# A nanobody against the strand face of GrlR

A face built from β-strands poses an awkward chemical problem: a binder must bury small, often polar side chains without stranding their hydrogen-bonding groups. Here that face belonged to GrlR, a bacterial negative regulator of type III secretion. Every structure and binding outcome below was predicted by computation, not measured.

Target sequence: MLEALWSVEFHAVGGHGPLNHGAGVVVFETDRIFGGDSRYFYTGNYTTSNGTVTAMLTSTHYAGPIESIIGPDKITTFQLAGKIEQQRITVSGYVVGKPNVMVNATLTRRAELP

Starting nanobody: QVQLQESGGGLVQPGGSLRLSCAASGFTVNDYFMYWVRQAPEKGLEWVSTIAPKKNRTYYKDSVKGRFTVSRDNAKNTLYLQMNSLKPEDAAQYYCATVIFGDDIVRQYRGQGTQVTVSS

Structure prediction before any mutation:
Amino acid sequence: MLEALWSVEFHAVGGHGPLNHGAGVVVFETDRIFGGDSRYFYTGNYTTSNGTVTAMLTSTHYAGPIESIIGPDKITTFQLAGKIEQQRITVSGYVVGKPNVMVNATLTRRAELP
Amino acid sequence: QVQLQESGGGLVQPGGSLRLSCAASGFTVNDYFMYWVRQAPEKGLEWVSTIAPKKNRTYYKDSVKGRFTVSRDNAKNTLYLQMNSLKPEDAAQYYCATVIFGDDIVRQYRGQGTQVTVSS
Repeated sequence: MLEALWSVEFHAVGGHGPLNHGAGVVVFETDRIFGGDSRYFYTGNYTTSNGTVTAMLTSTHYAGPIESIIGPDKITTFQLAGKIEQQRITVSGYVVGKPNVMVNATLTRRAELP
Repeated sequence: QVQLQESGGGLVQPGGSLRLSCAASGFTVNDYFMYWVRQAPEKGLEWVSTIAPKKNRTYYKDSVKGRFTVSRDNAKNTLYLQMNSLKPEDAAQYYCATVIFGDDIVRQYRGQGTQVTVSS
């Protein structure tokens, strides 16, 4: 059962510049994902099967300078998949439209939903 | 082994319609997000549409909303893109794609594509 608040730490592979990581929070609720960091908010959907997760997640700029670890775009969509463990989810995926740009993320369970 | 095969492209006049198909083997399309991307000559890949697994939740690039419809037929393990009111800017090689986790590795799969040409 993935429904909880999770912290996320993520790293881009194949990105530009010296900053290739970031951190944020996400909530999984039913089949939906919501979250953000100090500069981007996230929306998406997920499903699970046999200890794995697949998800589509969109990151949209809302505040501060545009310092995306994956490039200068204001809106970026990711196709993600990975492995579910008790307190951790590890996912990897690709930026849709930029298939040579990959991200890895580790999510840690932080709080149950009210 | 995972394979994706697109078909249904062709030449159409502006305002016309085409239906693209993406036949999948080696995995169940209903278990994964499936998406369409396209590439015009000398341009990068551009996201067009996505359909979520299990539910018929769909997503579209703004410029195709209301004109394109993504769908799947689970019995045929096939993804479709119905394209209506086609414009010259829609001309491109169209690919279906997915991302699958298995054997502790994440893999992206994409077919060879099908060409859509729009000319008056």

Numbering is sequential along each chain, not by an antibody scheme. Each mutant was made from, and compared with, the current lead.

## The tip of CDR3

The first mutation, Phe101Tyr, added a hydroxyl to a CDR3 ring that lay against GrlR's Thr52, Ala81, Gly82 and Lys83. The mutant ranked far lower than the starting design. It could not be placed reliably on the target, so no contacts explained the loss.

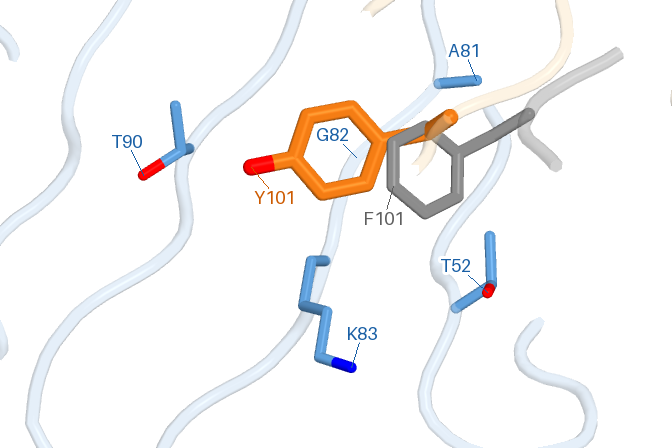
Phe101Tyr, with the old side chain gray, the new one orange, and target Thr52, Ala81, Gly82, Lys83 and Thr90 blue. Here and below, any dashes link polar atoms that lie close in one sampled model; some don't hold up in repeat predictions, and the text doesn't count them.

Gly102Met changed the next residue, which had no consistent contact with GrlR. This ranked far higher and became the current lead. Methionine found no steady partner either, but the nanobody's Lys54 now met target Thr47, its Gln108 hydrogen-bonded to the backbone of target Pro99, and its Asp104 lost a salt bridge to target Lys83. Replacing a flexible glycine may have favored a better loop shape.

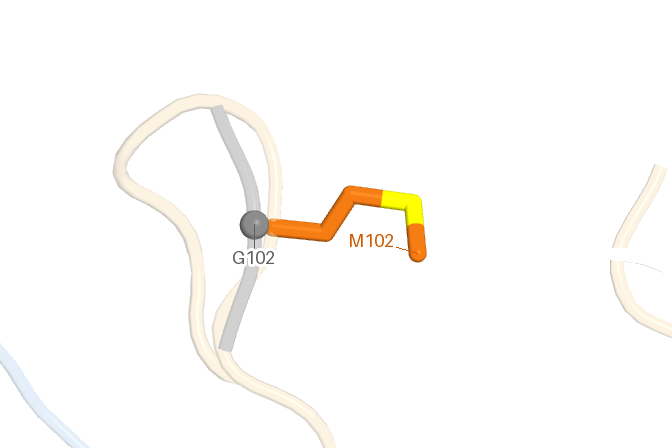
Gly102Met, with no target residue near enough to draw.

Phe101Ser removed the ring covering target Thr52 and Ala81 through Lys83, and the design ranked far lower. Serine only grazed target Ala81 and Gly82; the nanobody's Asp104 salt bridge returned while its Gln108 hydrogen bond disappeared. Serine was probably too small to cover this patch.

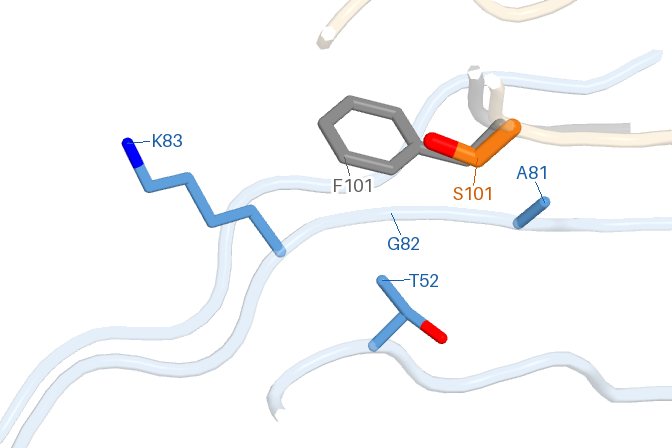
Phe101Ser beside target Thr52, Ala81, Gly82 and Lys83.

The next mutant combined Ala52Asn in CDR2 with Ile100Val and Val106Thr in CDR3. The alanine had no regular partner, the isoleucine brushed target Ala81, and the valine rested on target Ser92. Together they ranked higher, and all three were carried forward. Thr106 packed against target Ala81 and Ser92 and hydrogen-bonded to the Ala81 backbone, while Asn52 and Val100 only skimmed target Asn45 and Ala81, respectively. Threonine, which keeps valine's branched shape but adds a hydroxyl, was a plausible contributor, though never isolated.

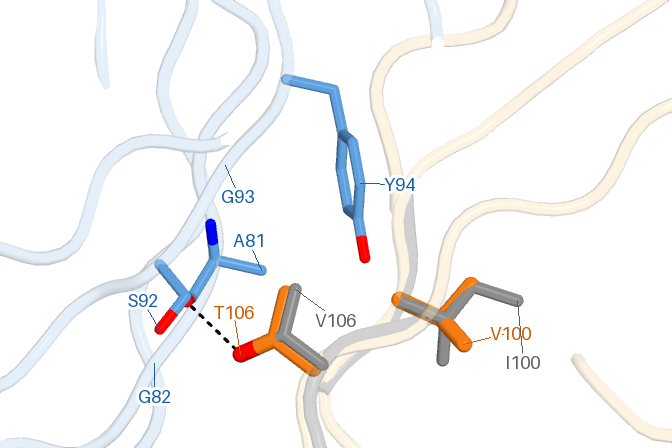
Val106Thr and Ile100Val near target Ala81, Ser92 and Tyr94.

## CDR1 and the flanks of CDR3

In CDR1, Tyr32Lys replaced a ring in glancing contact with target Thr54. It ranked lower. Lysine made no lasting contact, and the nanobody's Val99 came away from target Tyr94, so the tyrosine may have helped support the neighboring loops.

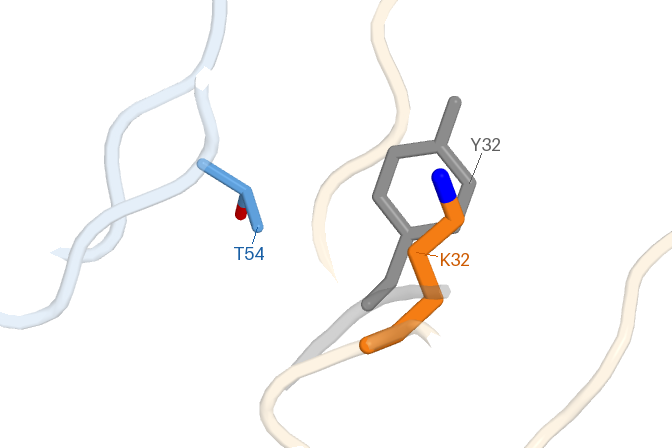
Tyr32Lys beside target Thr54.

Phe101Tyr then returned with Asp104Gly and Ile105Val. The phenylalanine occupied its patch around target Gly82, the aspartate just reached target Lys83, and the isoleucine had no steady contact. The ranking hardly moved, and the current lead was kept. Tyrosine retained the phenylalanine's contacts, while Gly104 and Val105 had no regular partners. The hydroxyl was thus tolerable here, perhaps because the surrounding loop had changed since the first mutant.

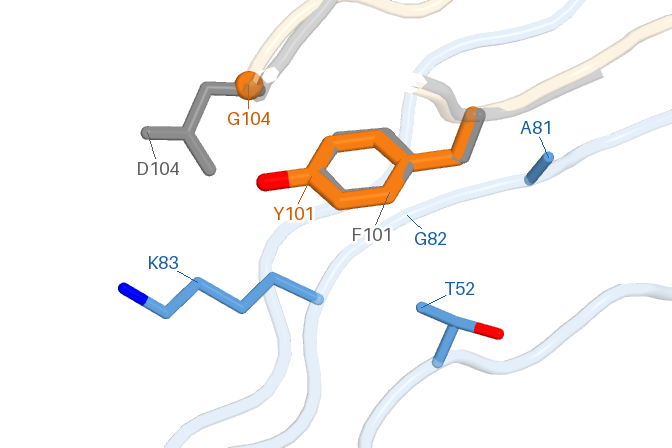
Phe101Tyr and Asp104Gly with target Thr52, Ala81, Gly82 and Lys83.

Asp104Gly alone removed the carboxylate at the fringe of target Lys83. This mutant ranked about level and was not adopted. Glycine made no steady contact, suggesting that the aspartate had been contributing little.

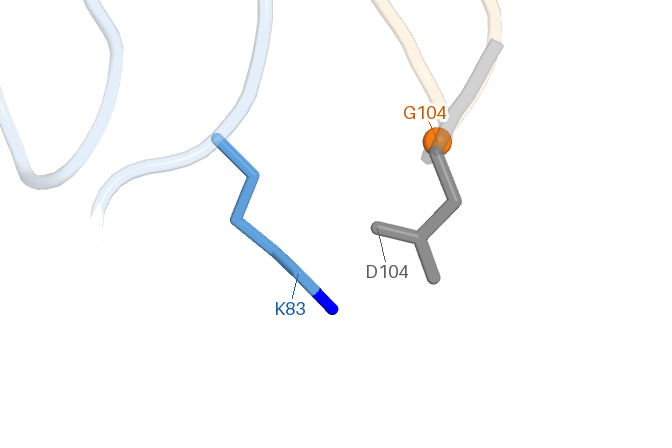
Asp104Gly beside target Lys83.

Tyr35Glu, Val99Met and Phe101Leu came together. The tyrosine had touched target Gln79 and Val96, the valine target Gln79 and Tyr94, and the phenylalanine its usual patch. The combination ranked far lower. Glutamate hydrogen-bonded to target Gln79 and Tyr94 and methionine spread across the strands, but leucine missed target Ala81 and Lys83, and the nanobody's Thr106 lost its backbone hydrogen bond. The new contacts may have come at the cost of CDR3's fit, though no single mutation could be blamed.

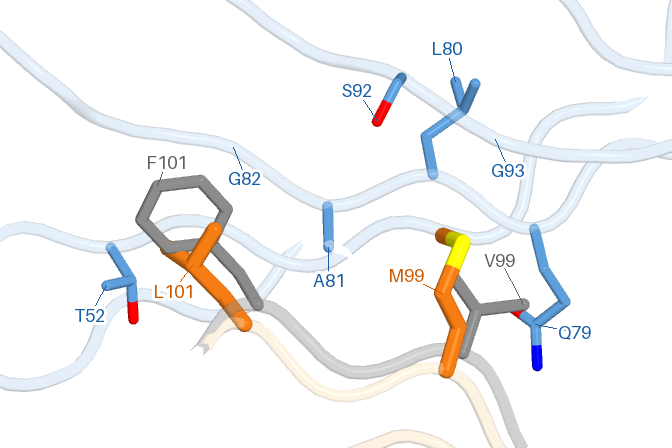
Val99Met and Phe101Leu near target Thr52, Gln79, Ala81, Gly82 and Ser92.

Thr106Gln lengthened the side chain that sat on target Ser92 and bonded to the Ala81 backbone. The result ranked far lower, with no dependable binding geometry. Since both valine and threonine had fitted, the position probably suited a short, branched residue.

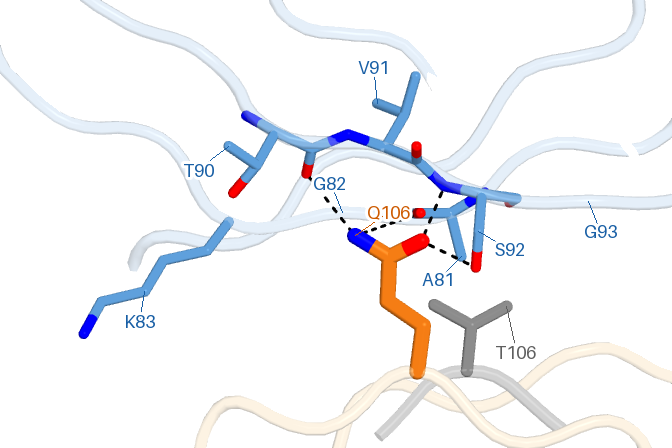
Thr106Gln among target Ala81 to Lys83 and Thr90 to Gly93.

Tyr35Lys exchanged the CDR1 ring lying on target Gln79 and Val96 for a flexible amine. Its rank was essentially unchanged, so the current lead stood. Lysine lay along target Met56 and Val96 and hydrogen-bonded to Gln79, as did the nanobody's Thr98 and Phe33 backbone. These gains may have offset packing lost by its Phe33 and Tyr59.

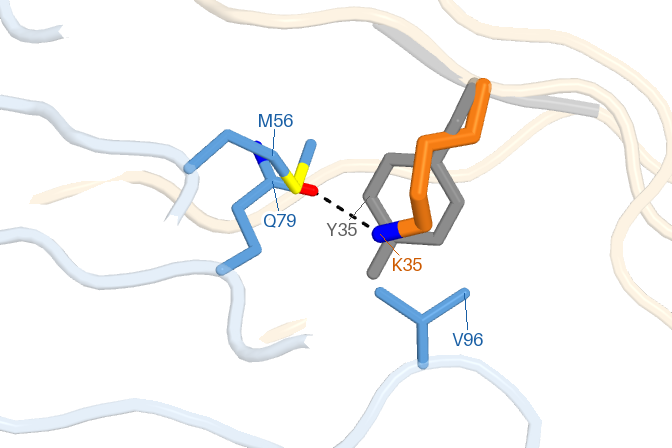
Tyr35Lys with target Met56, Gln79 and Val96.

Another mutant carried Asp31His, Val99Thr and Phe101Val. The nanobody's Asp31 had grazed target Thr54, its Val99 had met target Gln79 and Tyr94, and its Phe101 had covered the patch around target Gly82. It ranked far lower, and no convincing complex emerged. Losing the ring was a likely factor, inseparable from the other changes.

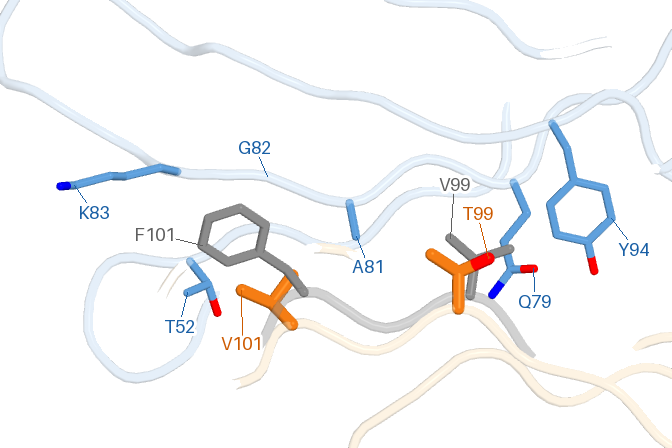
Phe101Val and Val99Thr near target Thr52, Gln79, Gly82 and Tyr94.

Phe101Val was also combined with Val100Ile and Gln108Met. Besides the ring, this altered a valine brushing target Ala81 and a glutamine that lay against target Tyr94 and Pro99, bonding to the latter's backbone. This too ranked far lower, leaving the nanobody's placement uncertain. Methionine cannot replace an amide hydrogen bond, which may have compounded the missing ring.

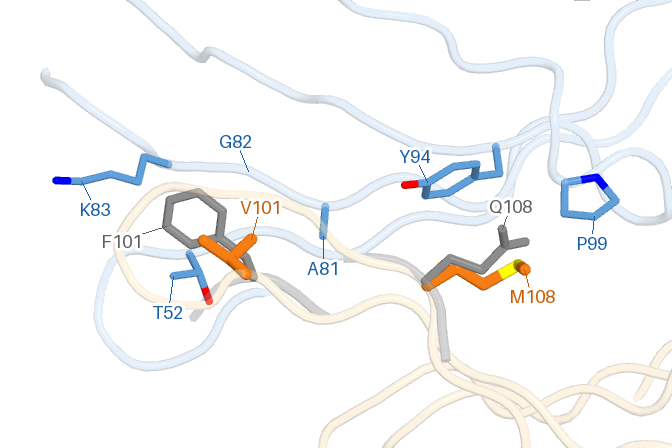
Phe101Val and Gln108Met near target Thr52, Gly82, Tyr94 and Pro99.

## The CDR2 edge

Pro53Asn replaced a proline resting on target Thr47. The mutant ranked alongside the current lead and was not retained. Asparagine kept that contact and added a hydrogen bond to it, but the nanobody's Lys55 lost its salt bridge to target Asp31. With other shifts nearby, this looked like an even trade.

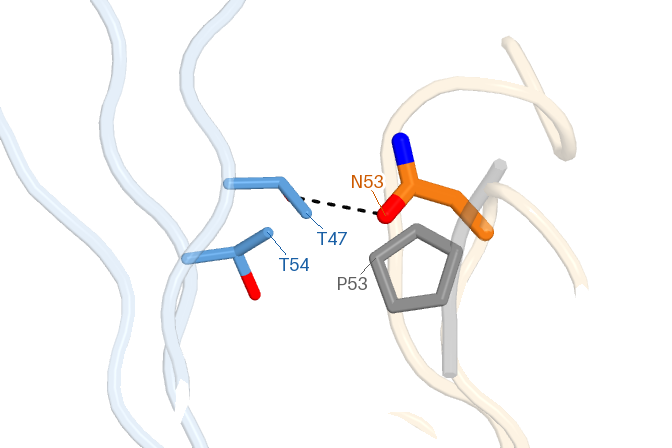
Pro53Asn beside target Thr47 and Thr54.

## The loops over the central strands

Phe101Leu, now alone, put an aliphatic group in place of the ring on target Thr52, Ala81, Gly82 and Lys83. It ranked lower. Leucine kept all but Ala81, against which the nanobody's Thr106 also stopped packing. Hydrophobicity apparently could not substitute for a broad, flat ring.

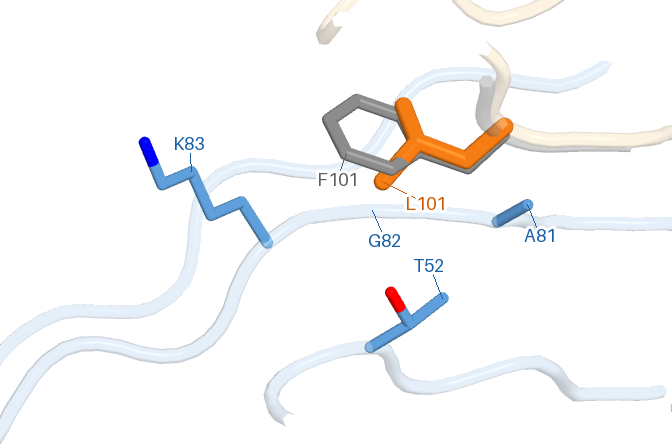
Phe101Leu with target Thr52, Ala81, Gly82 and Lys83.

Val99Ile added one carbon to the CDR3 residue touching target Gln79 and Tyr94. The design ranked far lower. Isoleucine had the same partners, although the nanobody's Thr106 lost its packing against target Ala81. Crowding was possible, but the contacts did not explain so large a drop.

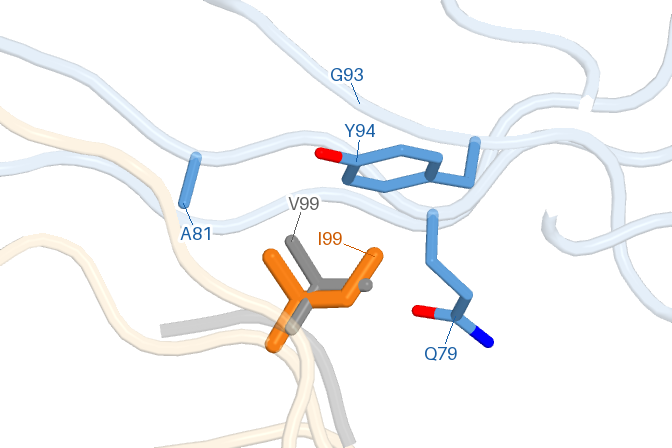
Val99Ile with target Gln79, Ala81, Gly93 and Tyr94.

Val100Ile, Met102Gly and Ile105Val changed CDR3 residues of which only Val100 reached GrlR, lightly, at Ala81. The trio ranked far lower. Direct contacts were unchanged, but the nanobody's Gln108 hydrogen bond vanished and its Asp104 salt bridge returned. This reversed shifts seen with Gly102Met, pointing to the restored glycine as the likely cause.

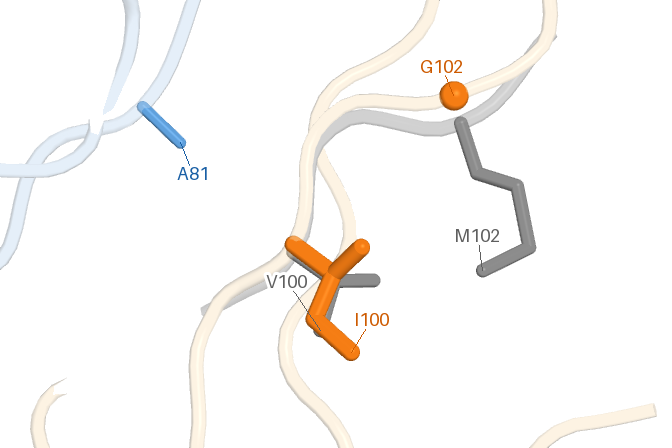
Val100Ile and Met102Gly near target Ala81.

Tyr32Met, Phe33Arg and Tyr35Ala replaced aromatic residues in CDR1. Tyr32 had skimmed target Thr54, Phe33 had spanned target Asn45, Thr54, Ala55, Met56 and Gln79, and Tyr35 had met target Gln79 and Val96. The mutant ranked far lower and gave no trustworthy complex. Losing so much packing surface was the probable reason, although the individual effects were unresolved.

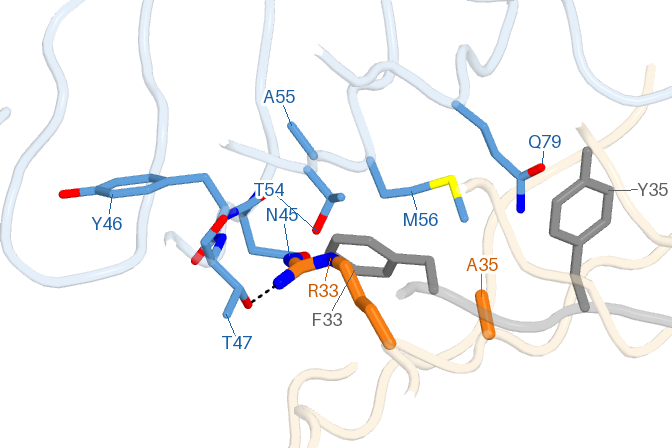
Phe33Arg and Tyr35Ala near target Asn45, Thr54, Met56 and Gln79.

## The whole interface

The best design carried Ala52Asn, Ile100Val, Gly102Met and Val106Thr. It ranked far higher than the start, and its interface was predicted with confidence.

Final nanobody: QVQLQESGGGLVQPGGSLRLSCAASGFTVNDYFMYWVRQAPEKGLEWVSTINPKKNRTYYKDSVKGRFTVSRDNAKNTLYLQMNSLKPEDAAQYYCATVVFMDDITRQYRGQGTQVTVSS

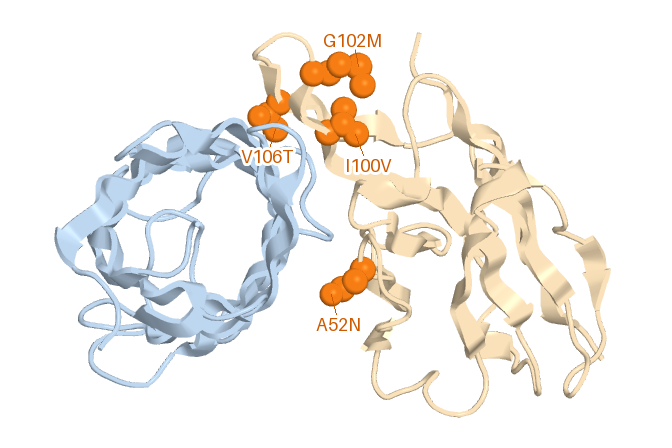
The final complex, with GrlR pale blue, the nanobody pale orange, and side chains that differ from the start as orange spheres.

In the nanobody's CDR3, the predictions favored an aromatic ring at 101 over target Ala81 and Gly82, most dependably phenylalanine. They also favored valine at 99, methionine over glycine at 102, and a short, branched residue at 106, where threonine could bond to the target backbone. Gln108 supplied another backbone bond, though it was never changed alone.

Elsewhere in the modelled interface, the nanobody's Phe33 covered the area around target Met56, its framework Leu45 and Trp47 met the target loop from Val96 to Pro99, and its Lys55 and Arg57 paired with target Asp31. None of these was tested individually. Binder positions 35, 53 and 104 tolerated lysine, asparagine and glycine, respectively. The predictions argued against shrinking residue 101, enlarging 99 or 106, putting lysine at 32, or stripping CDR1 of several rings at once.